Side-chain swaps in a minibinder for an archaeal HEPN domain protein

The target is a HEPN domain-containing protein from Archaea: MDKIKWCLKAKNGIELVEPNSNLAEAYLKKAEDSLETMRLAKSRDWKISTAYYTIYFSIYAILMRIGVKCEIHSCTIEFMKRFLSDDFDSQEQRFIEGSMKARIDAQYFINRDVPDELYDDLIKKAPWFLVKCKGVVIRMDERKRNKIRQEIMACI

The starting minibinder is: NEKKKILKKRLKIYDKEFEKVYDEYVKVKKKSGTSSGEKAKELLLQLIKIYEKYKKTKNEYDQ

Modelled complex:
């Protein structure tokens, strides 16, 4: 089954809602707060988790700008890959996927270590990714938003 | 090789530049006022440009 079609059918999956620029800004603020927490956190696992939430809330701000609600993290990532591929290349997509796995490993699996290289990359790139997503929000005019919304409707 | 050494040096420059501008951006965002808001926007645009340069240079380095 096509993953995006599953996400469109799933309860709490991808849902078209009214675009909300104020909510988009609120999620960018949440991402900024998560980044500050990451920089102040004393534990490796807390840094990983807050780096992830920096990334996740940054993506979710774009969803709010478009008018998309989604409560399933893997569907948010699938949405980005399917409908935002002009904005996020394969390296950026792999980074986002890796950050979700690192957070899961750090929070739920005591015996799964996040390799140092991945950890360092995640911490370094979290603020870069926040800035990237702010750029995507700034560049998203009404025409681009409506085009993406039409593409989503065509997949339903 | 010499091309990769040059690209690696550029990546380090962009890393340092990003951190410096980002720290200033955070400080300016904590202040209120019209001139602080305009400065924060200017710094954000600088950060976006630094990211684009870094990404382009990183793609060349990884080839």
């Amino acid at each position: 089954m096509d993953k995006i079609k599953w996400c469109l059918k799933a309860k709490n999956g991808i849902e078209l809602v009214e675009p909300n620029s104020n909510l988009a800004e609120a999620y960018l603020k949440k991402a900024e707060d998560s980044l500050e927490t990451m920089r102040l956190a004393k534990s490796r696992d807390w840094k990983i988790s807050t780096a992830y939430y920096t990334i996740y809330f940054s993506i979710y701000a774009i969803l709010m700008r478009i008018g998309v609600k989604c409560e399933i993290h893997s569907c948010t990532i699938e949405f980005m890959k399917r409908f935002l591929s002009d904005d996020f290349d394969s390296q950026e997509q792999r980074f986002i996927e890796g950050s979700m796995k690192a957070r899961i490993d750090a929070q739920y699996f005591i015996n799964r270590d996040v390799p140092d290289e991945l950890y360092d990359d995640l911490i370094k790139k979290a603020p870069w990714f926040l800035v990237k997503c702010k750029g995507v929000v700034i560049r998203m005019d009404e025409r681009k938003r409506n085009k993406i919304r039409q593409e989503i409707m065509a997949c339903i | 090789n010499e091309k990769k050494k040059i690209l690696k040096k550029r990546l380090k420059i962009y890393d340092k530049e990003f951190e410096k501008v980002y720290d200033e951006y955070v400080k300016v965002k904590k202040k209120s006022g019209t001139s602080s808001g305009e400065k924060a926007k200017e710094l954000l645009l600088q950060l976006i440009k630094i990211y684009e340069k870094y990404k382009k240079t990183k793609n060349e380095y990884d080839q």

All structures and changes in binding described here are computational predictions, unconfirmed by measurement.

The first variant changes Tyr25 to Trp and Lys29 to Val in the binder's first helix, and the model finds it less likely to bind. Tyr25 hydrogen-bonds to the target's Lys134, while Lys29 forms a salt bridge with the target's Glu32. Tryptophan rests against both without that hydrogen bond, and valine makes no lasting contact. Losing the polar links probably costs more than the larger ring adds, so the starting design remains the current lead.

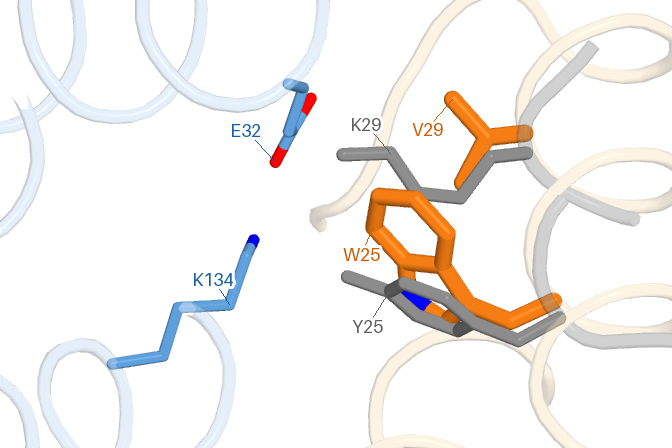
Tyr25 to Trp and Lys29 to Val beside the target's Glu32 and Lys134, with old side chains gray, new ones orange and target residues blue. Each close-up shows one of several predicted models, with close polar atoms joined by dashes; the discussion ignores those that don't recur across predictions.

In the binder's second helix, Ile48 to Asp with Tyr54 to Phe makes predicted binding far less likely. Ile48 normally lies against the target's Val131 and Gly135, and Tyr54 against its Trp128. The model cannot place this variant reliably, so its contacts are unknown. A charge on that nonpolar surface is the likelier problem, since burying a carboxylate strips away its water.

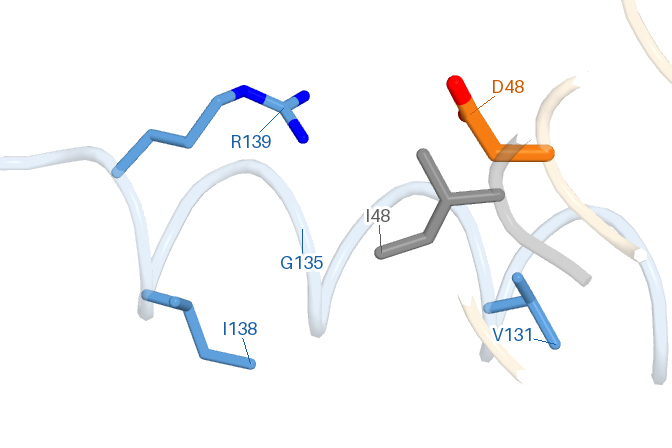
Ile48 to Asp near the target's Val131, Gly135, Ile138 and Arg139.

Pairing Asp15 to Thr in the first helix with Leu47 to Asn in the second leaves the binder less likely to bind, by the model. Threonine gives up a salt bridge with the target's Lys124 and instead leans on that lysine and nearby Trp128. Asparagine still meets the target's Val131, but offers a polar amide where leucine offered hydrocarbon. Either swap could be responsible.

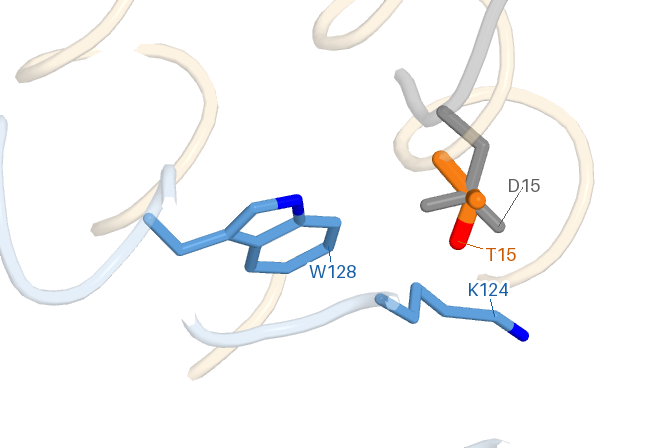
Asp15 to Thr beside the target's Lys124 and Trp128.

Next come Leu47 to Asp and Lys55 to Leu, both in the second helix. The modelled chance of binding falls sharply, and no dependable arrangement of the complex emerges. Leucine cannot reproduce the salt bridges from Lys55 to the target's Asp89 and Glu92, and aspartate brings a charge to the position facing its Val131. Both swaps plausibly mismatch their surroundings.

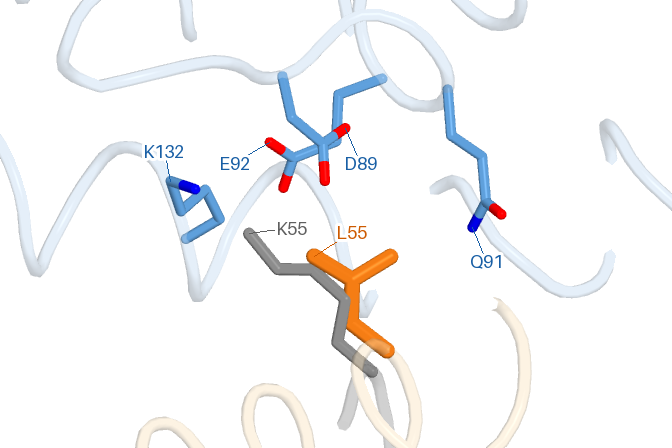
Lys55 to Leu near the target's Asp89, Gln91, Glu92 and Lys132.

With Phe18 to Tyr and Glu19 to Gln, neighbors in the first helix, the model rates binding much less likely. Phe18 nestles among the target's Pro127, Trp128 and Val131. Tyrosine keeps Trp128 and hydrogen-bonds to the backbone of Pro127, but loses Val131, suggesting that the hydroxyl fits awkwardly in this nonpolar site. Glutamine also drops the salt bridge from Glu19 to the target's Arg39.

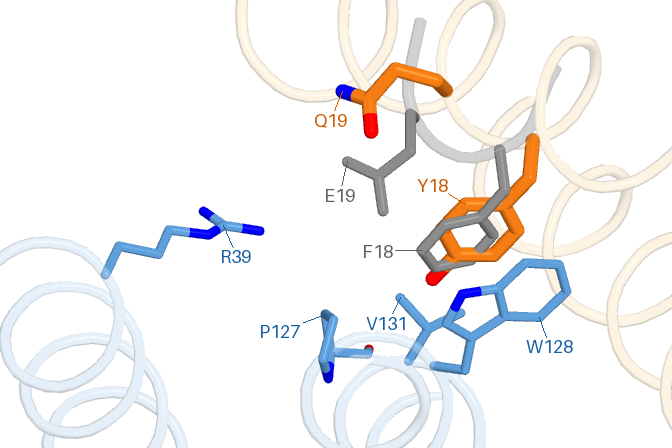
Phe18 to Tyr and Glu19 to Gln with the target's Arg39, Pro127, Trp128 and Val131.

Swapping Asp15 to Ser and Ile50 to Tyr leaves the predicted likelihood of binding about the same. Serine trades the salt bridge with the target's Lys124 for contact with its Trp128, while tyrosine, in the second helix, loses the isoleucine's contact with that ring. Neither original interaction looks essential, although the effects could offset each other. The swaps are not kept.

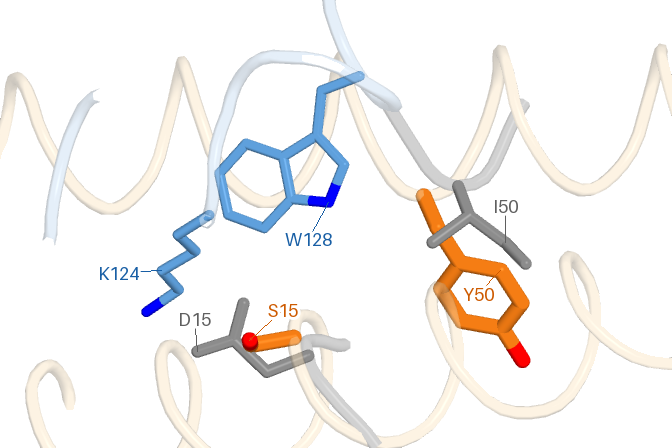
Asp15 to Ser and Ile50 to Tyr near the target's Lys124 and Trp128.

Phe18 to Tyr returns, now with Tyr54 to Leu, and this variant is far less likely to bind in the model. Both original rings touch the target's Trp128, one from each binder helix. The predicted complex is too uncertain to show what replaces those contacts. Tyr18 has now appeared in two large setbacks, which casts suspicion on it without isolating it.

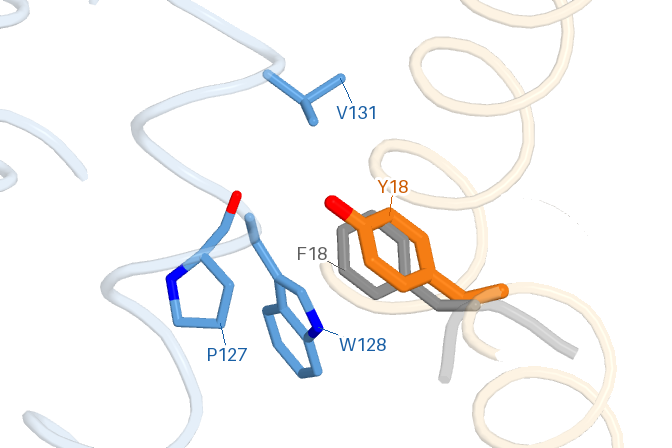
Phe18 to Tyr beside the target's Pro127, Trp128 and Val131.

Two second-helix swaps, Leu44 to Ile and Lys58 to Gln, give a binder the model considers more likely to bind. Isoleucine lies against the target's Lys134 as leucine did, and glutamine just grazes the target's Gln91, where lysine had no lasting contact. Nearby, the binder's Lys55 exchanges its salt bridge with the target's Glu92 for a hydrogen bond to Gln91. The binder's Lys29 and Lys55 also no longer crowd the target's Lys134 and Lys132, respectively, so reduced repulsion may help. Both swaps carry forward into the current lead.

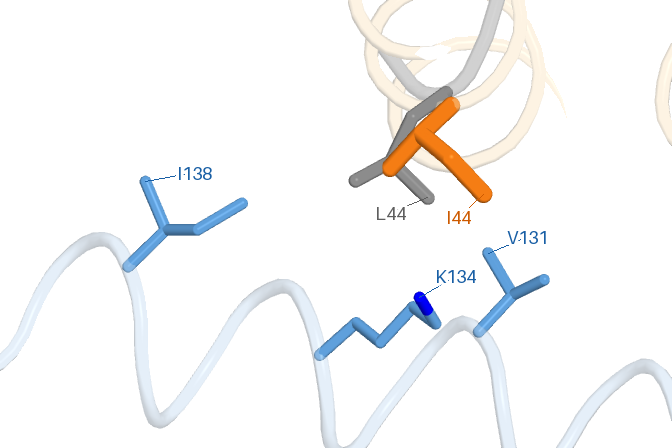
Leu44 to Ile near the target's Val131, Lys134 and Ile138.

In the same helix, Glu52 to Asp and Lys55 to His raise the predicted likelihood of binding. The shorter aspartate preserves a salt bridge with the target's Arg139. Histidine replaces lysine's salt bridge to the target's Asp89 with a hydrogen bond, gives up the bond to Gln91, and settles against Asp89 and Glu92. The binder's Asn59 gains a hydrogen bond to Asp89 too. A compact polar ring may suit this acidic patch, though the credit belongs to the pair. This becomes the current lead.

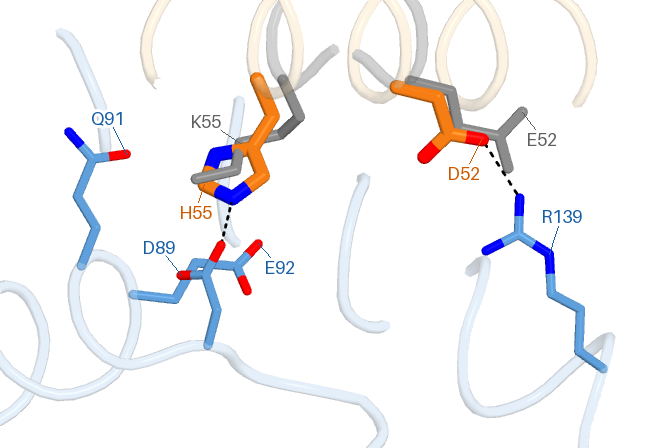
Lys55 to His and Glu52 to Asp with the target's Asp89, Gln91, Glu92 and Arg139.

Changing Phe18 to Trp and Tyr22 to Phe in the first helix makes binding less likely, according to the model. Tryptophan retains the target's Pro127, Trp128 and Val131, and phenylalanine keeps its Leu35 and Arg39 while adding Val131. Elsewhere, the binder's Tyr25 loses its hold on the target's Glu32 and Lys134, and the binder's Ile50 leaves Trp128. The bulkier ring may disturb the surrounding fit.

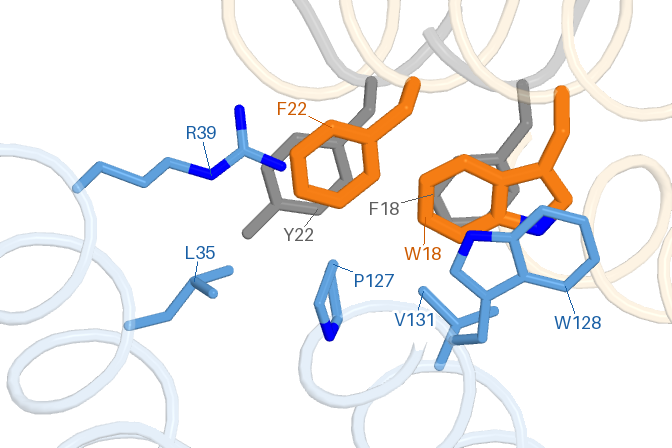
Phe18 to Trp and Tyr22 to Phe among the target's Leu35, Arg39, Pro127, Trp128 and Val131.

Asp15 to Glu, together with Ser36 to Lys, makes no real difference to predicted binding. The longer acid keeps the salt bridge with the target's Lys124 and also lies along its side chain. Position 36, in the loop between the binder's helices, makes no lasting target contact with either residue. The current lead stands.

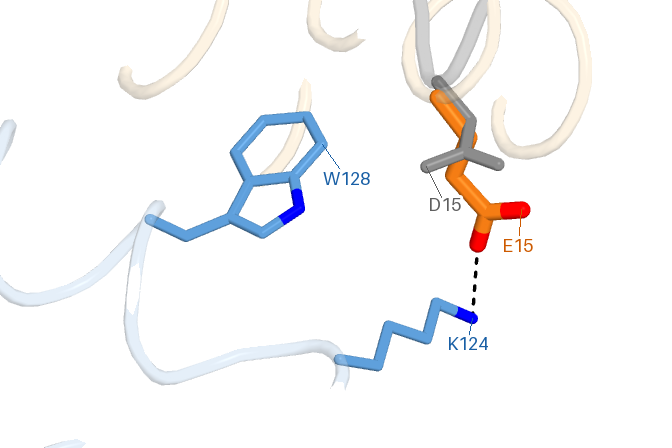
Asp15 to Glu beside the target's Lys124 and Trp128.

At the start of the first helix, Glu2 to Leu and Lys3 to Arg yield a variant about as likely to bind as the current lead, by the model. Neither position engages the target before or after, which probably explains the indifference. These swaps are set aside.

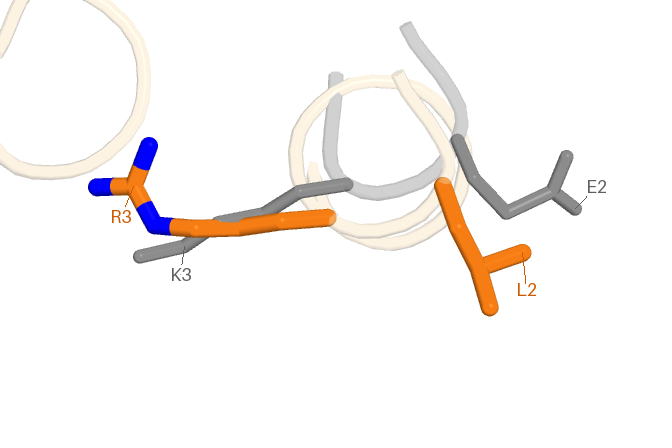
Glu2 to Leu and Lys3 to Arg, with no target residue close enough to draw.

When Phe18 to Met accompanies Asp52 to Asn, the model sees binding as far less likely. Methionine still reaches the target's Pro127, Trp128 and Val131, but a flexible chain may fill that site less well than a flat ring. Asparagine has nearly aspartate's shape without its charge, and the salt bridge to the target's Arg139 disappears. Either change could account for the drop.

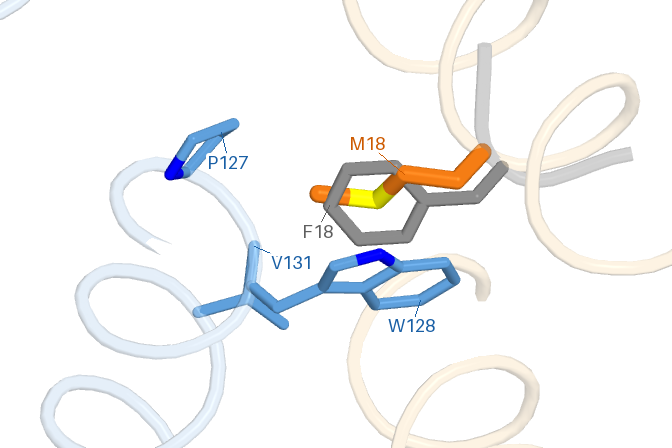
Phe18 to Met beside the target's Pro127, Trp128 and Val131.

Phe18 to Tyr and Tyr54 to Leu are tried again, this time on the current lead, and predicted binding becomes much less likely. Tyrosine hydrogen-bonds to the backbone of the target's Pro127 and touches Pro127 and Trp128, but once more lets go of Val131. Leucine maintains contact with Trp128. The binder's Asp15 and Asp52 lose their salt bridges, although its Glu19 regains one. The new hydrogen bond may come at the price of a poorer fit across the interface.

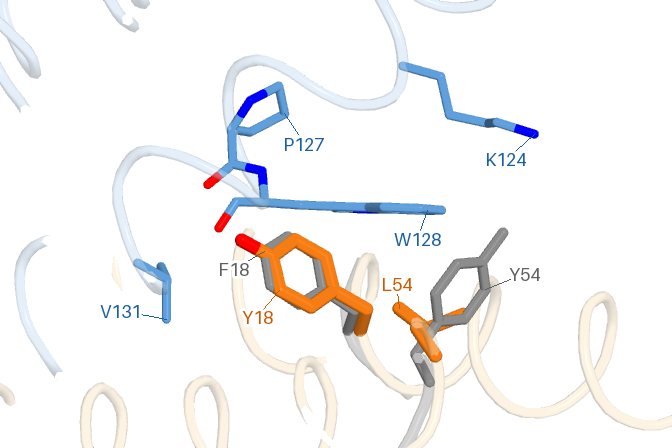
Phe18 to Tyr and Tyr54 to Leu near the target's Lys124, Pro127, Trp128 and Val131.

A variant with Lys5 to Ala and Ile44 to Arg is less likely to bind, in the model's estimate. Position 5, early in the first helix, stays clear of the target. Arginine touches the target's Lys134 just as isoleucine did, so the contacts alone do not explain the result. Repulsion between the positive side chains is a reasonable guess.

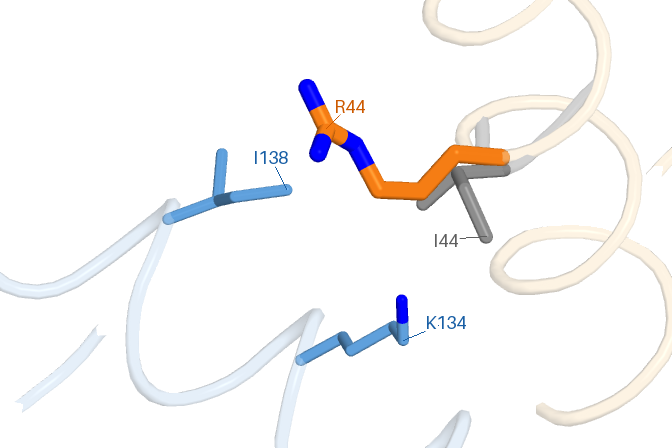
Ile44 to Arg beside the target's Lys134 and Ile138.

Lys29 to Met plus His55 to Ser greatly lowers the modelled chance of binding. Methionine touches the target's Glu32 but cannot keep lysine's salt bridge. Serine only brushes the target's Asp89 and Glu92, losing histidine's hydrogen bond and close fit, probably because it is too short. A new salt bridge from the binder's Lys30 to the target's Glu36 apparently fails to compensate.

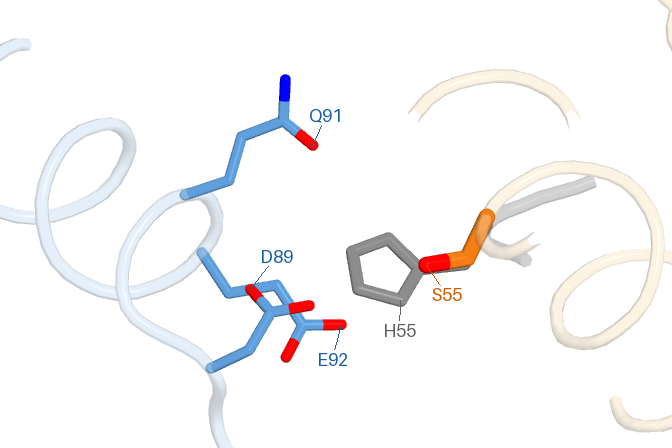
His55 to Ser near the target's Asp89, Gln91 and Glu92.

With Asp23 to Tyr in the first helix and Leu47 to His in the second, the model finds binding roughly as likely as before. Tyrosine hydrogen-bonds to the target's Arg39, which aspartate now only skims, and histidine keeps leucine's contact with the target's Val131. The binder picks up salt bridges from Glu19 and Lys29 but loses the hydrogen bond from Tyr25, so gains and losses may cancel. Position 47 seems able to accept a somewhat polar ring, though neither swap is kept.

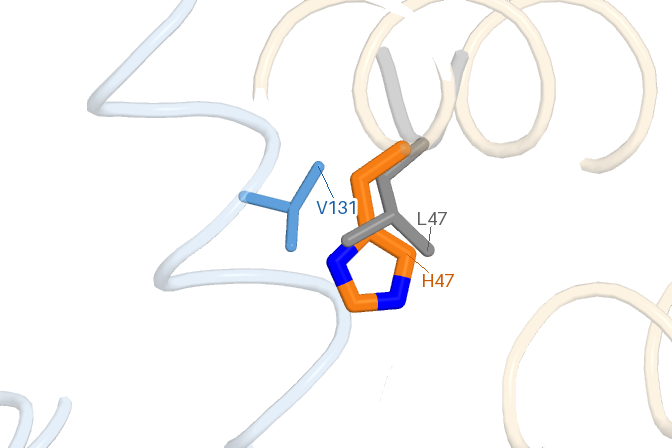
Leu47 to His beside the target's Val131.

Asp15 to Ser combined with Tyr54 to Gly leaves the predicted likelihood of binding essentially unchanged, and the current lead stays. Serine gives up the salt bridge and only skims the target's Lys124 and Trp128, while glycine loses tyrosine's contact with Trp128 altogether. That a whole ring can go suggests the earlier setbacks involving position 54 owed more to the accompanying swaps at positions 18 and 48.

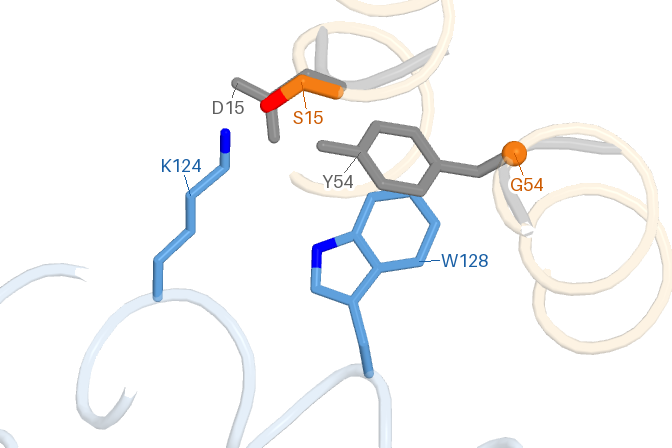
Asp15 to Ser and Tyr54 to Gly near the target's Lys124 and Trp128.

The best design overall carries Leu44 to Ile, Glu52 to Asp, Lys55 to His and Lys58 to Gln. The model is confident in its interface and finds it far more likely to bind than the starting design.

Its sequence is: NEKKKILKKRLKIYDKEFEKVYDEYVKVKKKSGTSSGEKAKELILQLIKIYDKYHKTQNEYDQ

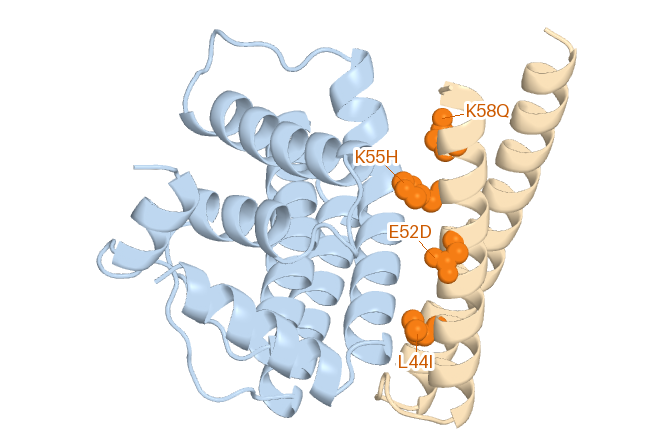
The final complex, with the target pale blue, the binder pale orange and side chains that differ from the start shown as orange spheres.

For this target, the predictions favor a nonpolar center covering its Pro127, Trp128, Val131 and Gly135. Phenylalanine is the preferred residue at binder position 18, where every variant with tyrosine, tryptophan or methionine did worse, always alongside another swap. The binder's Leu47 and Ile48 extend this surface, and acids there are best avoided. Its Ile44 offers an uncharged neighbor to the target's Lys134, where arginine looks unfavorable. Its Tyr51, never varied, touches the target's Trp128 and Lys132 and hydrogen-bonds to Glu92.

Around that center, the predictions favor matched polar partners: an acid at binder position 52 for the target's Arg139, histidine at 55 for its Asp89 and Glu92, lysine at 29 for its Glu32, and tyrosine at 25 for its Glu32 and Lys134. Variants that removed these charges or polar groups from the binder fared worse, except when histidine replaced Lys55 and supplied a hydrogen bond of its own. Binder positions 15, 50 and 54 appear more forgiving despite touching the target, as do positions 2, 3 and 36, which lie away from it.